# Mutating a minibinder against an HTH hxlR-type domain-containing protein

Our target is an HTH hxlR-type domain-containing protein.

Target sequence: MKLWSANVGQPVGMCPVRGVLDKISDKWSMLLVMTLATGPKRFNQLRRDVPDISQKMLTQTLRDLQRDGMVSRQVFDTKPPSVEYRLTPLGESIILPFGHLIAWANEHLPTIDQARTEFDKAA

Starting binder: MRSRSRRASREDREFFRHFVRLARKIERLLRNSRGMSRAERERLRLVREFLRLFIRLFRRYFPDA

A model of the two together, with the target as the first chain:
Amino acid sequence: MKLWSANVGQPVGMCPVRGVLDKISDKWSMLLVMTLATGPKRFNQLRRDVPDISQKMLTQTLRDLQRDGMVSRQVFDTKPPSVEYRLTPLGESIILPFGHLIAWANEHLPTIDQARTEFDKAA
Amino acid sequence: MRSRSRRASREDREFFRHFVRLARKIERLLRNSRGMSRAERERLRLVREFLRLFIRLFRRYFPDA
Repeated sequence: MKLWSANVGQPVGMCPVRGVLDKISDKWSMLLVMTLATGPKRFNQLRRDVPDISQKMLTQTLRDLQRDGMVSRQVFDTKPPSVEYRLTPLGESIILPFGHLIAWANEHLPTIDQARTEFDKAA
Repeated sequence: MRSRSRRASREDREFFRHFVRLARKIERLLRNSRGMSRAERERLRLVREFLRLFIRLFRRYFPDA
């Protein structure tokens, strides 16, 4: 779909950097990236691994990850035909930054808790 | 606000359990890593480290989780 109305054919969309930052804040994207790190999975395998995700949300999240180049979709000639989702090299590369962020959170949780407590006392 | 309000919501507990289940799977895969490429093993080790830290953080904040 093209958002730019100039008839040049150049798409207008969300800045790729913002798209990555949104993935950091989106729990389903993060969970699916970590799940797919264990290997390629079919749609129904993902639904079994994450049973609380709706089919609509899983579909949307996979599409978003594909659009950003983090996940690829592959069709296999099986009976019936099967589709597998897998991390791309780009998708694999975000795991390390995620780990660094959570390590920071672990190191600073006591400070954050104290700050929240002091703020709440002022209310 | 008293600390009794530090119970995780049902939604947060359900989300957390997915991470715990995945962590157990990762540990099994790494124990049975014969034939796994170096790149694949390193990827799984990074996921394991993330999950261990996330689970530690969640349980520190919600001890009954």

Every structure and binding effect we discuss is predicted by computer, and none has been measured at the bench.

## Round 1: L53S and Y61K

We begin in the binder's second helix. Leu53 rests against the target's Ile102, Ala103 and Asn106, while Tyr61 only grazes its Leu109, Asp113 and Arg116.

Predicted binding is improved, and the pair becomes our working design. Ser53 keeps the Ile102 contact and a backbone hydrogen bond to Asn106, and Lys61 makes no lasting contact. A smaller residue at 53 may let the helix settle better, but this round cannot separate the two mutations.

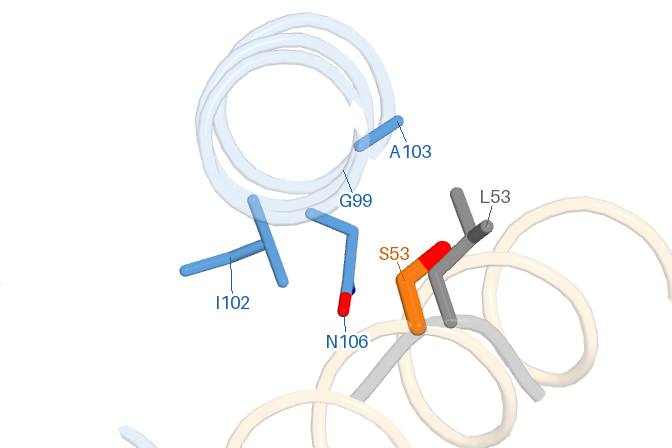
L53S beside target Gly99, Ile102, Ala103 and Asn106, with the old side chain gray, the new one orange and the target's residues blue. The close-ups each come from a single predicted structure, whose polar contacts are dashed; the discussion ignores those that don't recur across predictions.

## Round 2: L57E

One turn along, the binder's Leu57 lies against the target's Ala105 and Asn106. We make it glutamate.

Predicted binding is much weaker, and the binder can no longer be placed reliably. Presumably a charge is costly on a patch that suits a hydrophobic side chain.

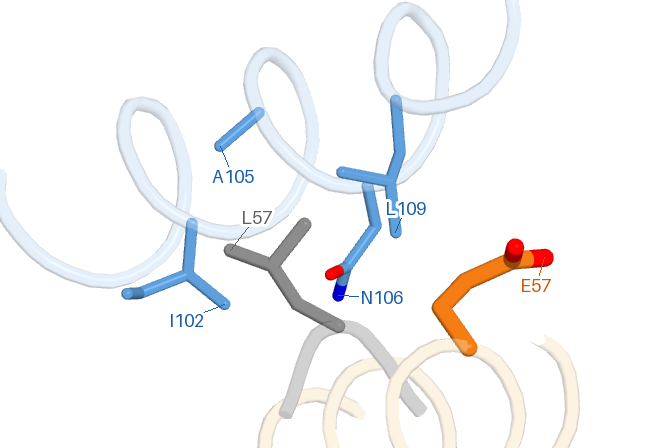
L57E near target Ile102, Ala105, Asn106 and Leu109.

## Round 3: R21Y and F50M

Arg21, in the binder's first helix, brushes the target's Asp49 and Pro51. The binder's Phe50 sits among the target's Met30, Met34, Phe98, Gly99 and Ile102.

Together, these mutations are predicted to be strongly deleterious, and no trustworthy complex emerges. We might suspect the well-surrounded Phe50, though either could be responsible.

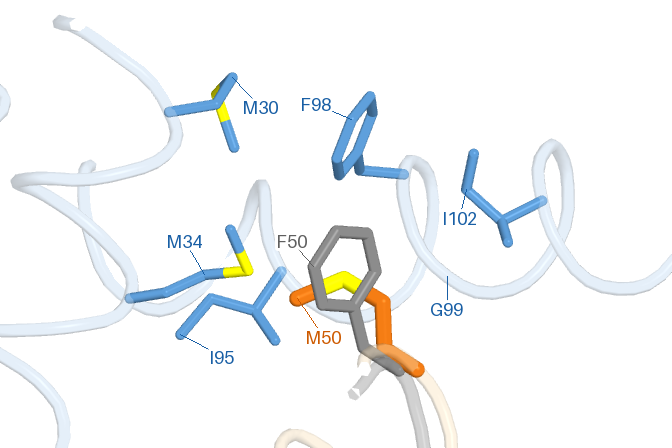
F50M among target Met30, Met34, Ile95, Phe98, Gly99 and Ile102.

## Round 4: F50M

Now we change only the binder's Phe50, in that same hydrophobic pocket.

Again predicted binding is sharply reduced, with no dependable placement. So F50M suffices for the loss, and R21Y remains unjudged. Methionine is hydrophobic too, but a flexible chain probably cannot fill the space as a broad, rigid ring does.

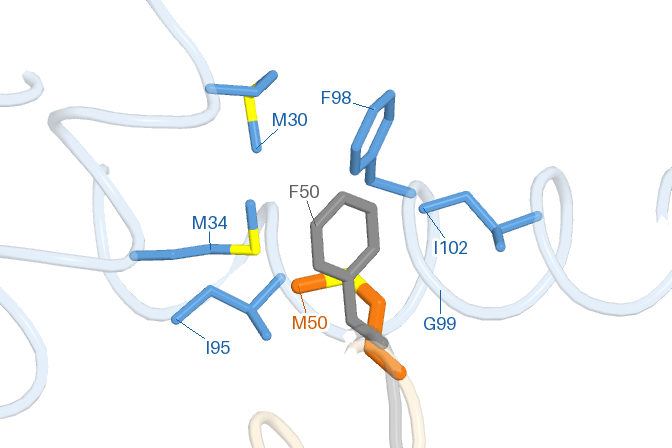
F50M with target Met30, Met34, Ile95, Phe98, Gly99 and Ile102.

## Round 5: E11I and L46W

Here we alter both helices. The binder's Glu11 forms a salt bridge with the target's Lys27, and its Leu46 touches the target's Leu96.

The pair is predicted to be highly deleterious, leaving the binding mode uncertain. Isoleucine cannot form the salt bridge, and tryptophan may be too bulky, but we cannot apportion the blame.

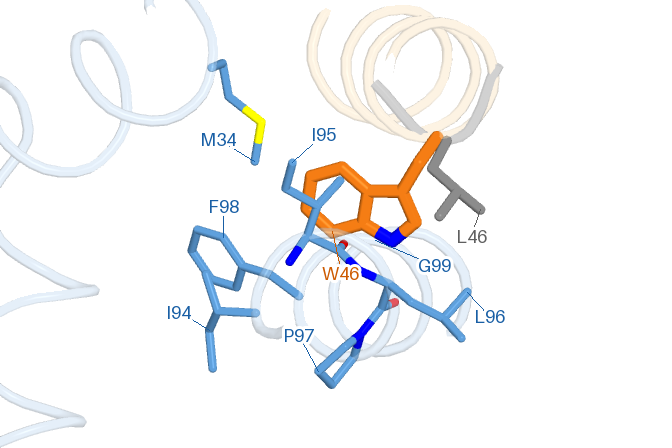
L46W, overlaid on the earlier pose, near target Met34 and Ile94 through Gly99.

## Round 6: L57A

Back to the binder's Leu57, against the target's Ala105 and Asn106. This time we try alanine.

Predicted binding is far weaker, and the complex is again poorly defined. Alanine brings no charge, so charge alone seems unlikely to explain the glutamate result. What both replacements lack is leucine's hydrophobic bulk.

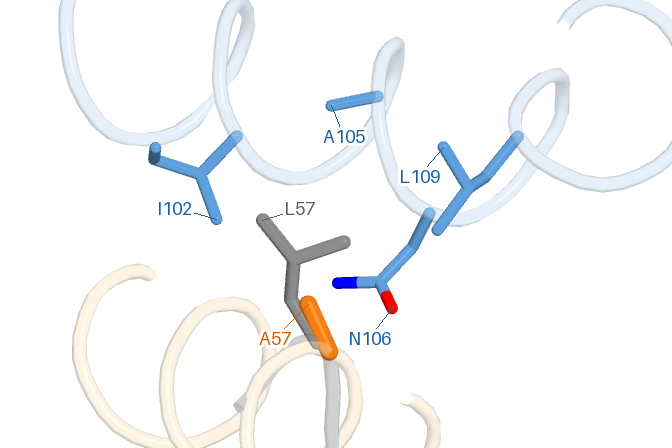
L57A, overlaid on the earlier pose, near target Ile102, Ala105, Asn106 and Leu109.

## Round 7: H18D

In the binder's first helix, His18 meets the target's Leu31 and its Val50, Pro51 and Asp52 loop, hydrogen bonding to Asp52.

Predicted binding is greatly improved, and H18D joins the working design. Asp18 hydrogen bonds to the backbone of Asp52, despite their like charges. Now look at its neighbours: binder Arg17 gains a salt bridge to Asp52, Arg21 settles against Pro51, and Asp12 pairs with the target's Lys27. Perhaps the short, acidic side chain seats the helix better and helps organize the nearby arginines.

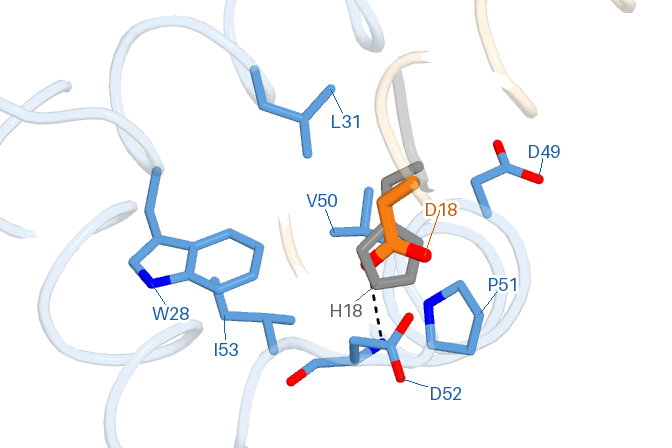
H18D beside target Trp28, Leu31 and Asp49 through Ile53.

## Round 8: R4L

Arg4 lies in the binder's N-terminal loop and has no persistent contact with the target.

With leucine there, predicted binding is essentially unchanged. Leu4 stays clear of the target too, which probably explains the indifference. We keep arginine.

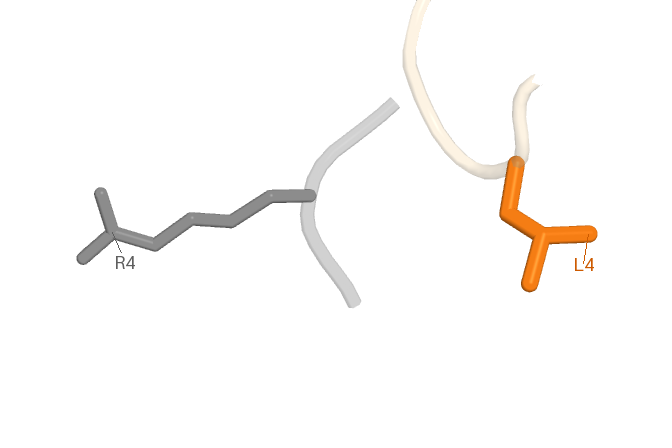
R4L, with the old binder overlaid on the new pose and no target residue close enough to draw.

## Round 9: F19M

The binder's Phe19, in the first helix, leans on the target's Met30 and Leu31.

Methionine makes predicted binding stronger, so we carry it forward. Met19 itself only skims those residues, but binder Glu11 gains a hydrogen bond to target Trp28, and binder Leu22 reaches Leu31. Removing the ring may let the rest of the helix fit more closely. Notice that the same swap was costly at position 50.

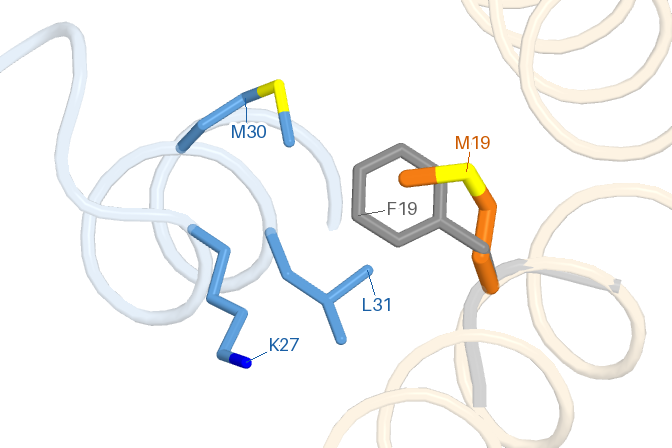
F19M near target Lys27, Met30 and Leu31.

## Round 10: E11Q and R60I

The binder's Glu11 now engages both Lys27 and Trp28 of the target. At the far end, its Arg60 hydrogen bonds to the target's Asn106 backbone and lies along Leu109 and Pro110.

Predicted binding is greatly reduced. Gln11 makes only glancing contact with Lys27, and Ile60 retains just Leu109. Polar anchors disappear at both sites, and either loss could matter.

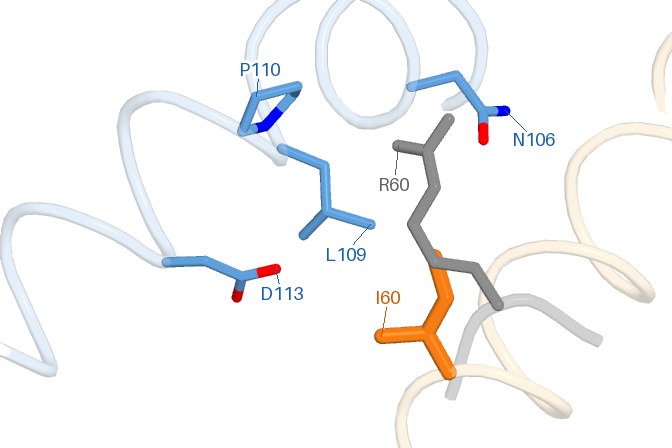
R60I near target Asn106, Leu109, Pro110 and Asp113.

## Round 11: S53L

What if the binder's Ser53 returns to leucine? The serine touches the target's Ile102 and makes a backbone hydrogen bond to Asn106.

The reversal is predicted to be strongly deleterious. Leu53 contacts Ala103 instead, binder Phe50 loses target Phe98, and the distant salt bridge from Glu11 to target Lys27 goes. The larger side chain seems to shift the whole binder, supporting a real role for serine in round 1.

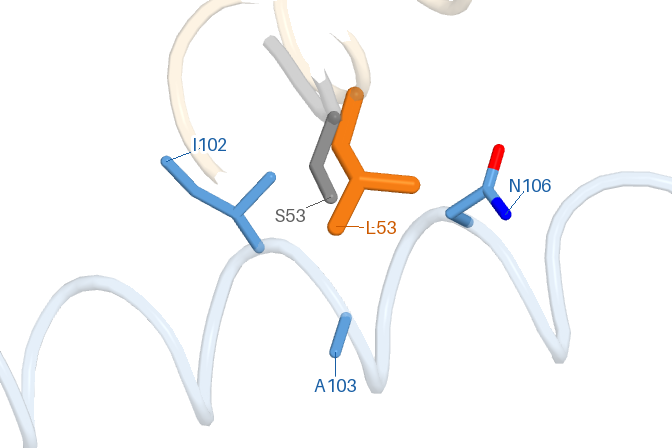
S53L beside target Ile102, Ala103 and Asn106.

## Round 12: R56Q

Arg56, in the binder's second helix, makes only slight contact with the target's Asn106.

Glutamine is predicted to be neutral. It sits more firmly against Asn106, but that contact apparently adds little, and Arg56 stays.

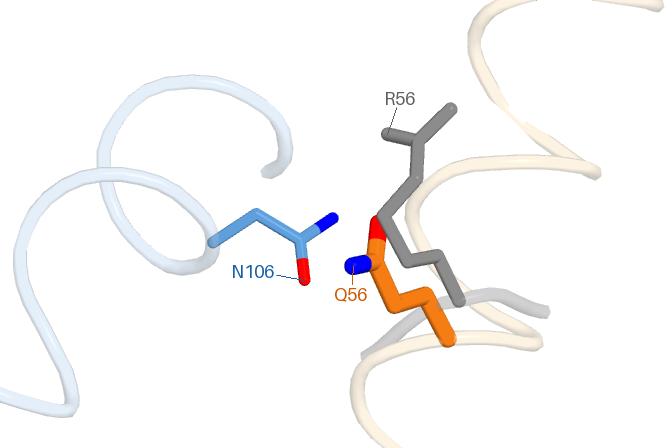
R56Q next to target Asn106.

## Round 13: S3P

We return to the binder's N-terminal loop, where Ser3 has no regular partner on the target.

Proline leaves predicted binding about the same, and we do not adopt it. Pro3 also stays off the target. The salt bridge from binder Glu11 to target Lys27 drops out, so that bridge may be dispensable.

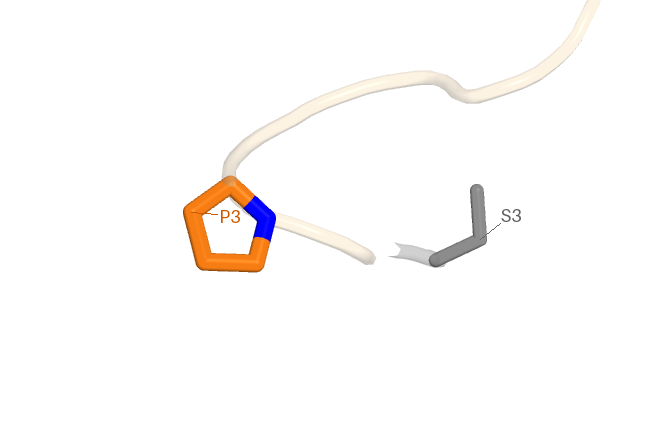
S3P, with the old binder overlaid on the new pose and no target residue within drawing range.

## Round 14: R60M

Next we change the binder's Arg60 alone, with its hydrogen bond to the target's Asn106 backbone and its contacts with Leu109 and Pro110.

Predicted binding is much weaker. Met60, like isoleucine before it, keeps only Leu109, and binder Leu57 loses Asn106. Hydrophobic contact seems insufficient here. Arginine probably matters because it combines reach with a hydrogen-bonding tip.

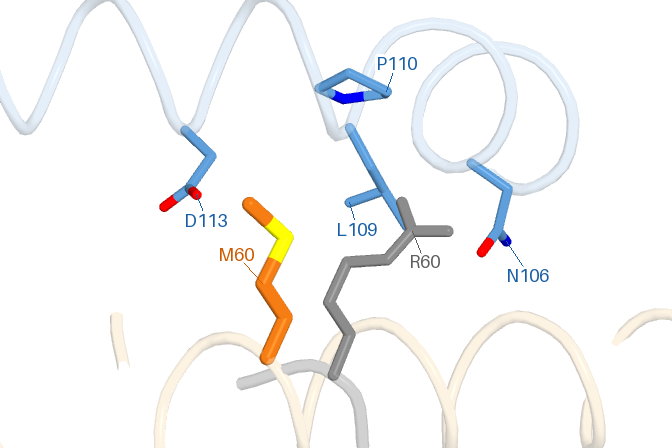
R60M near target Asn106, Leu109, Pro110 and Asp113.

## Round 15: E14N

Glu14, in the binder's first helix, sits against the target's Asp52, putting like charges together.

The mutation is predicted to be neutral. Asn14 keeps the contact without the charge, suggesting that the repulsion costs little. The working design retains Glu14.

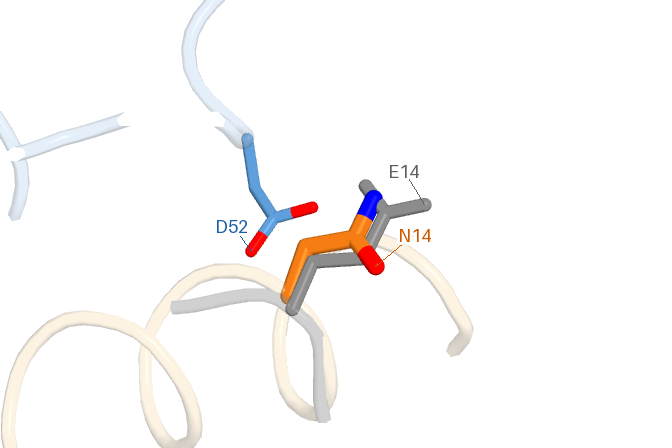
E14N next to target Asp52.

## Round 16: D18N and F50I

The binder's Asp18 holds the target's loop from Val50 to Asp52, while its Phe50 fills the pocket between the target's Met30, Met34, Phe98, Gly99 and Ile102.

Predicted binding is heavily reduced. Asn18 adds a hydrogen bond to Asp52 but loses Pro51, and Ile50 no longer reaches Met30 or Ile102. An underfilled pocket would fit the methionine result, although both mutations may contribute.

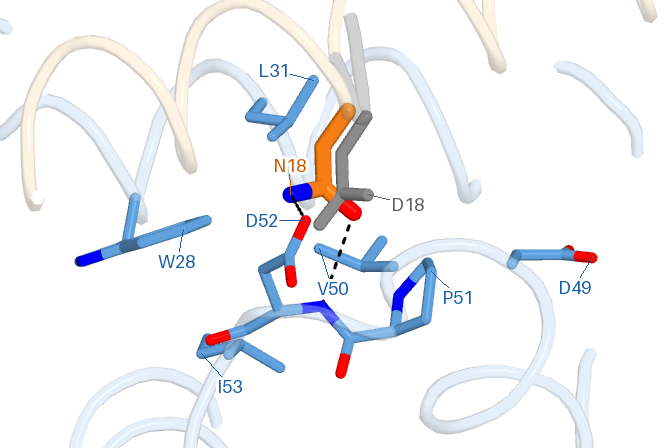
D18N beside target Trp28, Leu31 and Asp49 through Ile53.

## Round 17: D18N

Now take D18N by itself. The binder's Asp18 touches the target's Val50, Pro51 and Asp52, close to the charge of Asp52.

Predicted binding is weaker, though less so than with the pair, which suggests F50I added its own cost. Asn18 again gains the Asp52 hydrogen bond and loses Pro51, and binder Glu11 loses its bond to target Trp28. The contacts do not fully explain this, but aspartate outperforms both histidine and asparagine, so its charge may help.

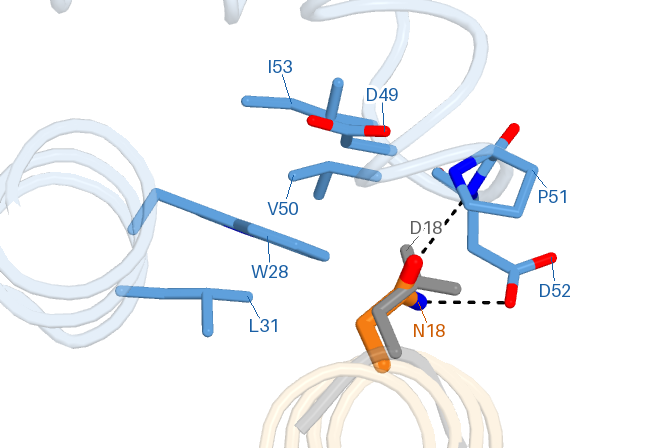
D18N with target Trp28, Leu31 and Asp49 through Ile53.

## What this target wants from a binder

Our best design comes from round 9 and carries H18D, F19M, L53S and Y61K. Its interface is modelled with confidence, and its predicted binding is much stronger than at the start.

Final binder: MRSRSRRASREDREFFRDMVRLARKIERLLRNSRGMSRAERERLRLVREFLRSFIRLFRRKFPDA

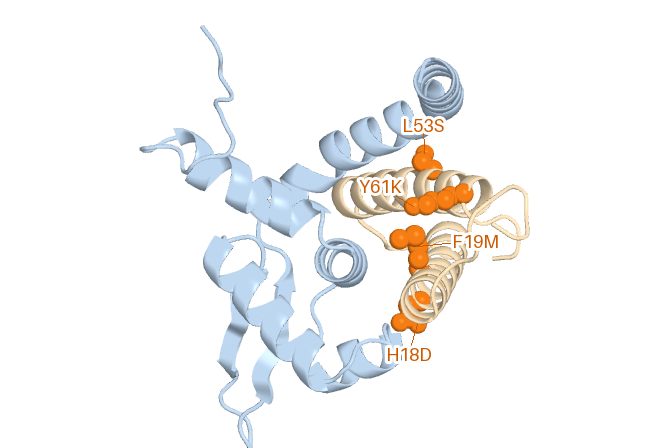
The final complex, with the target pale blue, the binder pale orange and side chains that differ from the start as orange spheres.

On the binder's second helix, the predictions favor phenylalanine at 50, filling the target's pocket around Met30, Met34 and Phe98. They favor a small serine at 53 beside Ile102, a hydrophobic leucine at 57 against Ala105, Asn106 and Leu109, and arginine at 60 to reach the Asn106 backbone.

On the first helix, they favor aspartate at 18 against the target's Pro51 and Asp52 loop, and methionine over phenylalanine at 19. Binder Phe15, Leu22 and Val47 add hydrophobic contact, and Arg17 and Arg43 add salt bridges, but none was varied. Glu11 and Leu46 changed only alongside other mutations, so their importance remains open. The substitutions at 3, 4, 14 and 56 make little predicted difference.

Finally, the predictions warn against giving up the ring at 50, restoring bulk at 53, shrinking or charging 57, making 60 hydrophobic, or neutralizing Asp18 just because it sits near another acid.